# Nanobody variants against an actinomycete 8-oxo-dGTP diphosphatase

The starting design was a 115-residue nanobody set against a helical face of 8-oxo-dGTP diphosphatase from Actinomycetes. All structures and effects here are computed predictions, and real binding may differ.

Target: MEIEVVGAVIVRDGLVLCAQRGPGGEDGGRWEFPGGKVEPGESPRSALAREIQEELGCGVEVGAAVTTTRHQAARVIVLTTYWCRLTSGAPLPEEHAAIRWLPADQLDELDWAPADLPAVALVAAQAARISAGMRPLGEIS

Starting nanobody: QVQLQESGGGLVQAGGSLRLSCAVSGITLSDYWMYWYRQAPGKQRELVAIITARGKPFYADSAKGRFTISRDNTKNTVYLQMDNLKPEDTAVYYCNALSAVGRYWGQGTQVTVSS

Predicted complex (target, then binder):
């Protein structure tokens, strides 16, 4: 049985929001793109906006998908990450240990959760476009 | 044009080691994130390791502690050292470079680990 999970690549002023997981668990203390599970009857995009509001206290516009990956854990996790931009508020680490805004070509400064690595790589590949304020290219297969 | 050529695969007994090479032309390694992926028959392709443009490695859980990604910028070559190999490591291994406009894939090299 698969679990559908969404994550947000939030871009503001040429920088990418990175969130540190709290202690404990398999990937405690590692960095991720924030998000959560899609609930029954909920669209992935609505779930992502809800999770970002709950976890960071801000509103986002959910754009194109970055990538969809499968990760074997206790159950199969199907993670779709989306390009996002802030529409209201400023992120606060209400549920994360920390947050950081980084240029996309500096994402390798952080110790990322393994499930996020495919998305991290795609985001880093678009560093020049992100720093220039250009729209990111769509999902790369 | 960008070309990636994997080599170094083969048949090895469990517990053994192999070193894969990915010879790259058409790009400069220090400008790209480079990857090793693998695909076993009937399975989806999975990430094994990354080496970033600045040379920092990242590993999937299945590879951590047993595999080492590295590169030699003067030879424009990426390596995957695989130690303590297990039958579940049997797969075609692909190197890959990612640009803003797409991915470049090699043709793959077969690794077979017998018990």
């Amino acid at each position: 049985m698969e679990i559908e999970v969404v994550g947000a690549v939030i871009v503001r002023d040429g920088l990418v929001l990175c969130a540190q997981r709290g202690p404990g668990g398999e990937d405690g203390g590692r960095w991720e793109f924030p998000g959560g599970k899609v609930e029954p009857g909920e669209s992935p995009r609505s779930a992502l906006a809800r999770e970002i509001q709950e976890e960071l206290g801000c509103g986002v516009e959910v754009g194109a998908a970055v990538t969809t990956t499968r990760h074997q854990a206790a159950r199969v996790i199907v993670l779709t990450t989306y390009w996002c931009r802030l529409t209201s508020g400023a992120p606060l680490p209400e549920e994360h240990a920390a947050i950081r805004w980084l240029p996309a070509d500096q994402l390798d400064e952080l110790d990322w959760a393994p499930a996020d690595l495919p998305a991290v790589a795609l985001v880093a590949a678009q560093a020049a476009r992100i720093s220039a304020g250009m729209r990111p290219l769509g999902e790369i297969s | 044009q960008v070309q990636l050529q994997e080599s170094g695969g083969g048949l090895v007994q469990a517990g053994g080691s192999l070193r894969l090479s990915c010879a790259v032309s058409g790009i400069t390694l220090s400008d790209y994130w480079m990857y090793w992926y693998r695909q076993a028959p009937g399975k989806q392709r999975e990430l094994v390791a990354i080496i970033t443009a600045r040379g920092k490695p990242f590993y999937a859980d299945s590879a951590k502690g047993r595999f080492t990604i590295s590169r030699d910028n003067t030879k424009n070559t990426v390596y995957l050292q695989m130690d303590n190999l297990k039958p579940e490591d049997t797969a075609v291994y692909y190197c890959n470079a990612l640009s803003a406009v797409g991915r470049y894939w090699g043709q793959g090299t077969q690794v077979t680990v017998s018990s």

Numbering is sequential along each chain, not by antibody convention. The nanobody's W33 and Y35 (CDR1), L47 (framework), I50 and F58 (CDR2) and L98 (CDR3) covered a largely nonpolar target surface from L117 to A125. In CDR2, T52 hydrogen-bonded to target D108, and R54 formed salt bridges with D108 and E109.

Changes are always to the nanobody. Each mutant was made from, and compared with, the best design so far, called the parent.

## 1. Y35F

Y35F was predicted to stabilize the complex greatly and became the parent. Both rings lay against target A121, and nanobody L47 lost contact with target L117. The contacts do not explain the gain, but removing the hydroxyl plausibly suited this nonpolar patch.

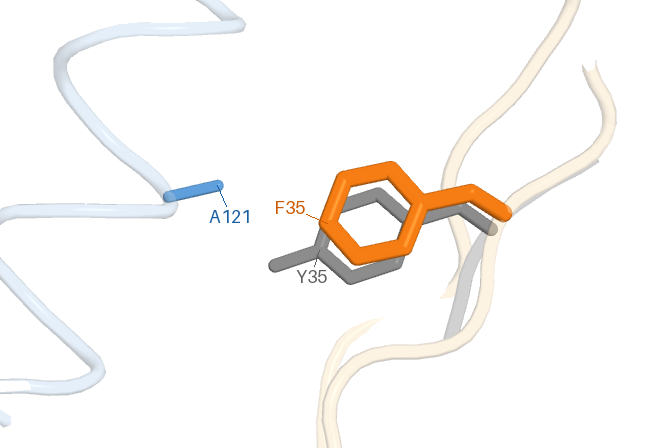
Y35F beside target A121, with the old side chain gray, the new one orange and target residues blue. Only one of the repeated predictions is pictured each time, with dashes for its possible hydrogen bonds; only those that persist from model to model count as bonds in the text.

## 2. R54N and F58Y

With R54N and F58Y, predicted affinity was essentially unchanged, and the parent was retained. N54 traded the salt bridges to target D108 and E109 for a hydrogen bond to D108. Y58 lost contact with target W112 but hydrogen-bonded to the backbone of D108 and L110. The new bonds may have offset the lost charge pairing.

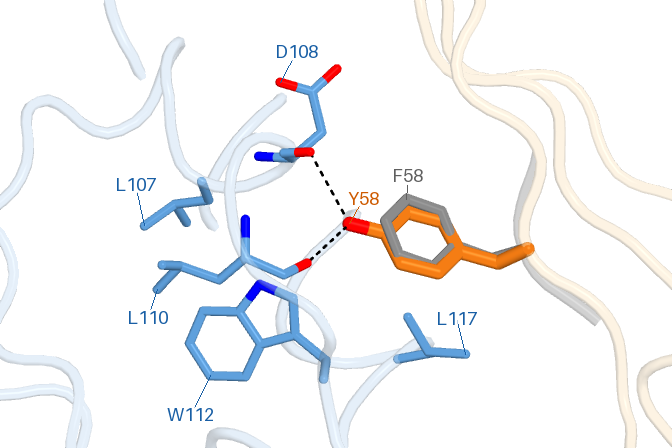
F58Y with target L107, D108, L110, W112 and L117.

## 3. T52N and R103L

T52N with R103L gave much lower predicted affinity and was discarded. N52 still hydrogen-bonded to target D108, but it no longer packed there, and neither did nanobody W33 or K56. Position 103 in CDR3 only grazed the target in either form. The longer amide may have disturbed the fit around D108, although the changes were not separated.

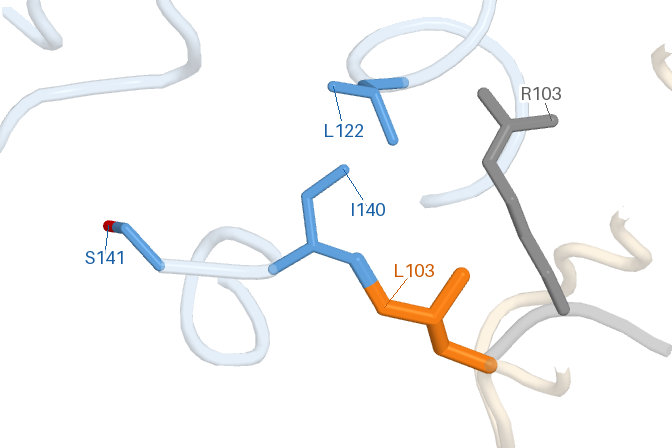
R103L near target L122, I140 and S141.

## 4. T52H and A100I

Combining T52H and A100I was predicted to destabilize the complex severely, so the parent stayed. In the parent, T52 hydrogen-bonded to target D108, as did the backbone of CDR3 residue A100 to target Q126. The mutant could not be placed reliably, so its contacts offer no explanation.

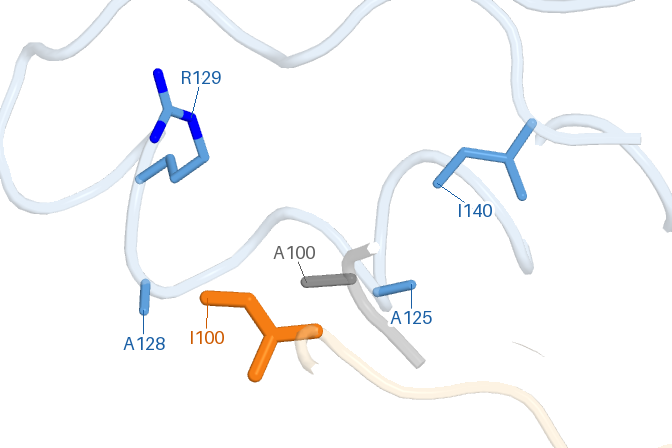
A100I laid onto the parent's pose, with target A125, A128, R129 and I140.

## 5. V101N and G102R

Predicted affinity was lower for V101N with G102R, and the pair was dropped. V101 in CDR3 had rested against target loop residue L137, whereas the polar N101 only brushed it. R102, like the glycine, hardly reached target I140. The lost nonpolar contact may have outweighed small gains in CDR2.

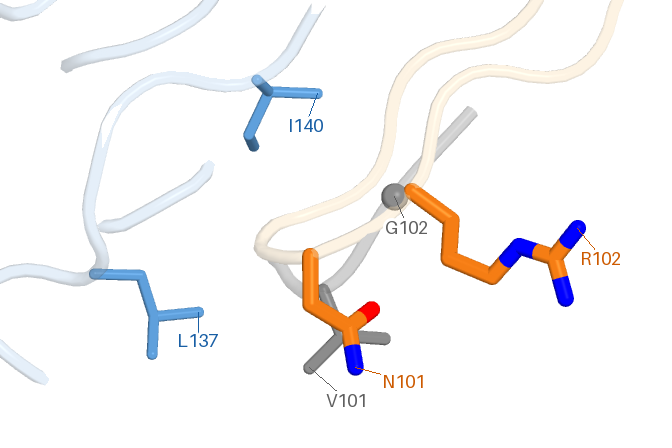
V101N and G102R near target L137 and I140.

## 6. F58N and S99R

F58N plus S99R sharply lowered predicted affinity and was not kept. F58 had lain against target D108, W112 and L117, while S99 in CDR3 was marginal to the interface. Loss of the ring is a plausible cause, but the mutant's placement was too uncertain to tell.

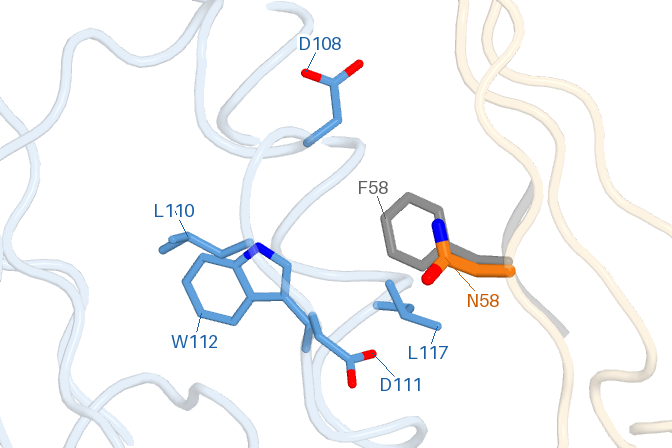
F58N with target D108, L110, D111, W112 and L117.

## 7. I50T and A100W

I50T together with A100W was predicted to stabilize the complex, and this mutant became the parent. Position 50 had only a faint contact with target L117 before and after. A100 had offered a backbone hydrogen bond to target Q126. W100 instead spread across target V66, W83, L122, Q126 and the L137–I140 stretch, and hydrogen-bonded to the L122 backbone.

The nanobody shifted, bringing F35 onto target L117 and P118 while L98 left A121 and A125. Burial of the large indole probably helped, though neither change was tested alone.

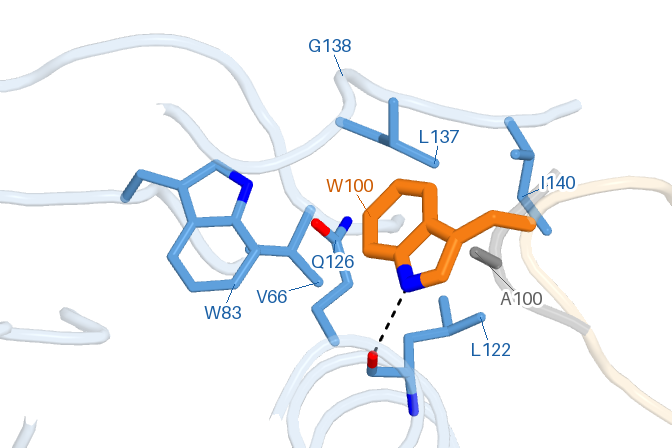
A100W, with the old nanobody laid onto the new pose, among target V66, W83, L122, Q126, L137, G138 and I140.

## 8. F58L and S99E

The F58L and S99E mutant had far lower predicted affinity and was set aside. L58 kept contact with target L117 but not D108 or W112, and position 99 remained peripheral. Nanobody W100 also withdrew from target V66 and W83. Leucine may cover too little of this surface, though the added charge could have contributed.

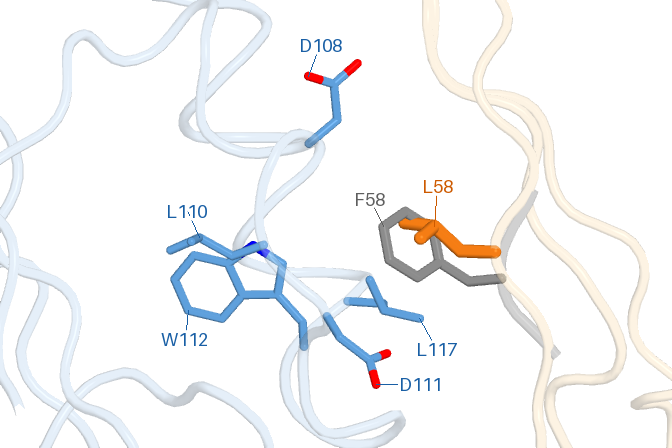
F58L with target D108, L110, D111, W112 and L117.

## 9. F35H

F35H was predicted to destabilize the complex strongly, leaving the parent in place. F35 had covered target L117, P118 and A121, whereas histidine only skimmed A121. A smaller, polar ring appears to be a poor match for this hydrophobic helix.

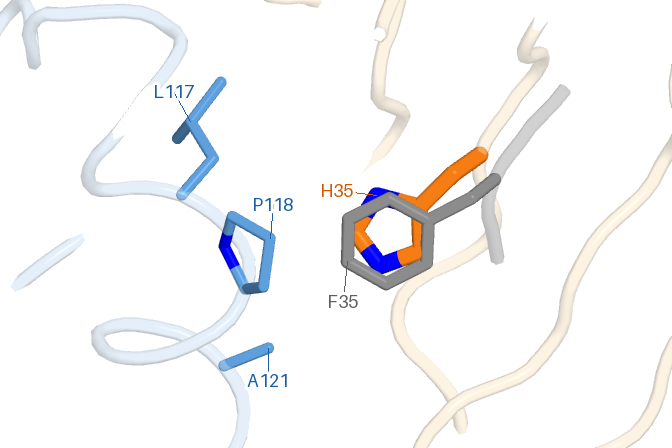
F35H beside target L117, P118 and A121.

## 10. F35Y

The reversion F35Y reduced predicted affinity greatly and was rejected. Of the contacts with target L117, P118 and A121, tyrosine kept only P118, and nanobody W33 lost target A124. As in the first mutant, the site seemed to accommodate a hydroxyl poorly.

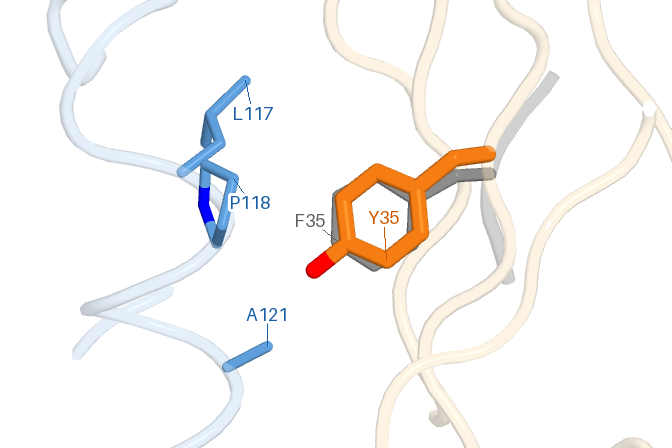
F35Y beside target L117, P118 and A121.

## 11. T52S and L98V

Predicted affinity was higher with T52S and L98V, which were both carried forward. S52 preserved the hydrogen bond and packing with target D108. V98 stayed against target L122 but gave up P118. Nanobody K56 exchanged a hydrogen bond to the D108 backbone for a salt bridge with target E109. The smaller side chains may have allowed that pairing, but their separate contributions are unknown.

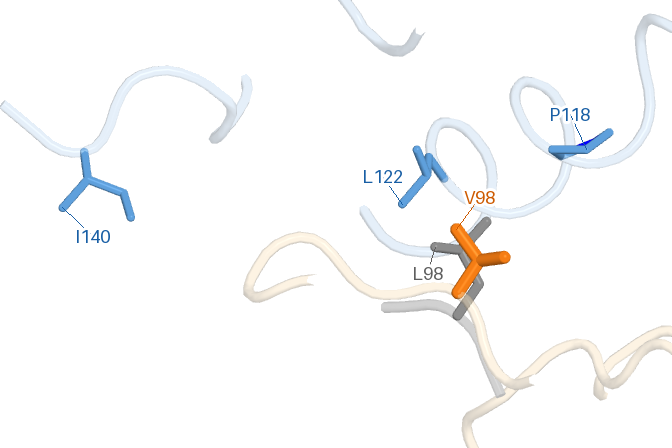
L98V with target P118, L122 and I140.

## 12. F35L and S52G

A large predicted destabilization followed F35L with S52G, and the parent was kept. L35 made only glancing contact with the target helix that F35 had covered, and G52 had no hydroxyl to bond to target D108. The nanobody's K56 lost its salt bridge, and W100 left target V66 and W83. Either truncation could have loosened the interface.

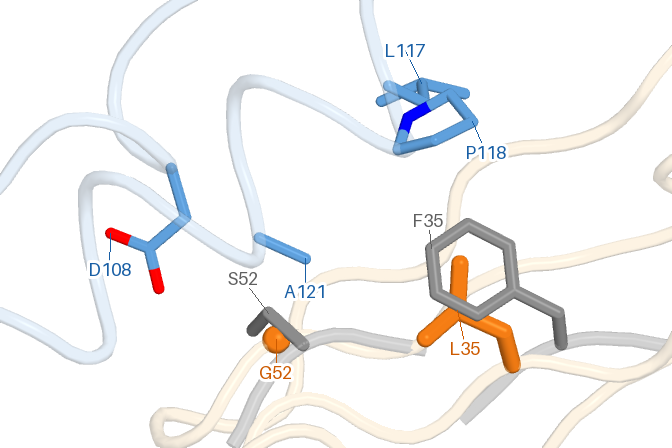
F35L and S52G with target D108, L117, P118 and A121.

## 13. V98D and W100T

V98D with W100T left predicted affinity about the same and was not adopted. D98 still lay against target L122. T100 packed against only target A125 and Q126, giving up most of the indole's reach, while nanobody L47 and T50 gained contact with target L117. These gains do not readily explain the tolerance, but tryptophan was evidently replaceable in this combination.

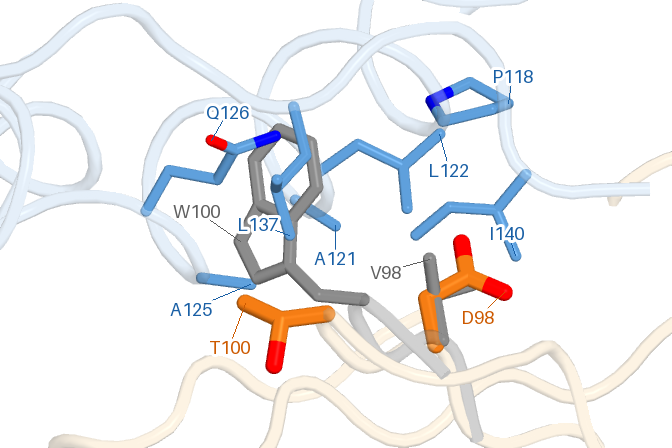
V98D and W100T, with the old nanobody laid onto the new pose, near target P118, A121, L122, A125, Q126, L137 and I140.

## 14. S52K

S52K was predicted to be strongly destabilizing and was discarded. Lysine lost the serine's hydrogen bond to target D108 and bonded to the L110 backbone instead. The nanobody shifted, and both R54 and K56 lost their salt bridges with target E109. Despite its complementary charge, lysine was probably too long for this position.

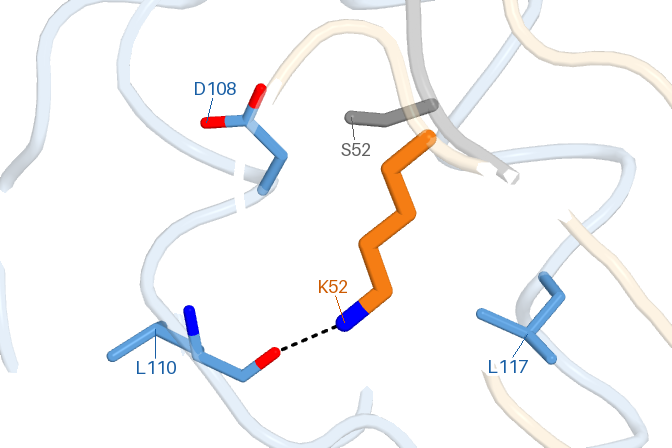
S52K with target D108, L110 and L117.

## 15. F35Y and W100A

For F35Y with W100A, predicted affinity fell steeply, and the parent stood. Y35 hydrogen-bonded to the backbone of target L117 and P118 but no longer packed against L117. A100 made only fringe contacts in place of the indole's broad ones, and nanobody K56 lost its salt bridge. F35Y alone had already been very costly, so the share due to W100A is unclear.

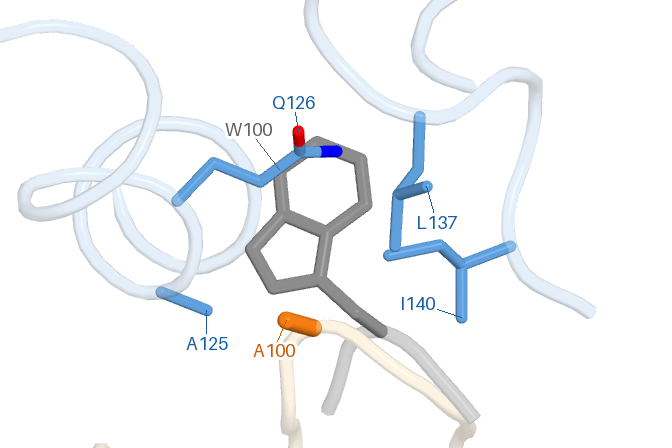
W100A, with the old nanobody laid onto the new pose, near target A125, Q126, L137 and I140.

## Final design and target preferences

The best design was mutant 11, carrying Y35F, I50T, T52S, L98V and A100W. Its interface was modelled confidently, and its predicted affinity was far higher than that of the start.

Final nanobody: QVQLQESGGGLVQAGGSLRLSCAVSGITLSDYWMFWYRQAPGKQRELVATISARGKPFYADSAKGRFTISRDNTKNTVYLQMDNLKPEDTAVYYCNAVSWVGRYWGQGTQVTVSS

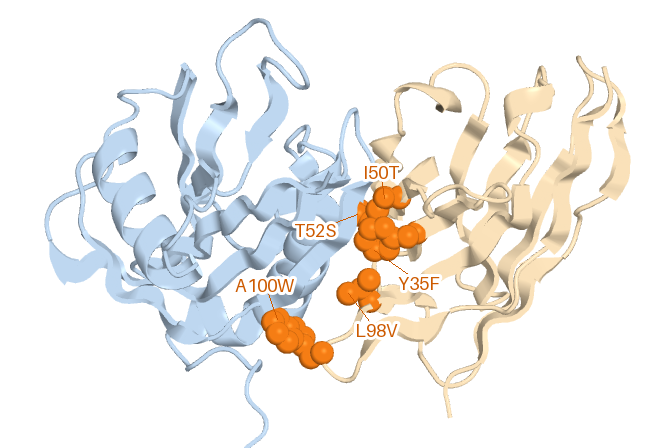
The final complex, with the target pale blue, the nanobody pale orange and side chains that differ from the start as orange spheres.

The predictions favor nonpolar aromatic cover for the target's L117–A124 surface, supplied by nanobody W33, F35 and F58. Phenylalanine at 35 was the clearest preference: tyrosine and histidine were each disfavored alone, and leucine in a pair. At 58, mutants that kept an aromatic ring fared better than those without one.

At target D108 and E109, the predictions favor a small hydroxyl side chain at nanobody position 52, flanked by R54 and K56, although R54 was replaceable alongside F58Y. Every mutant with a larger residue or glycine at 52 fared much worse.

In CDR3, the favored design placed V98 against target L122 and W100 against V66, W83 and the L137 loop, though aspartate and threonine together did about as well. The predictions argue most firmly against added polarity at 35 and added length at 52.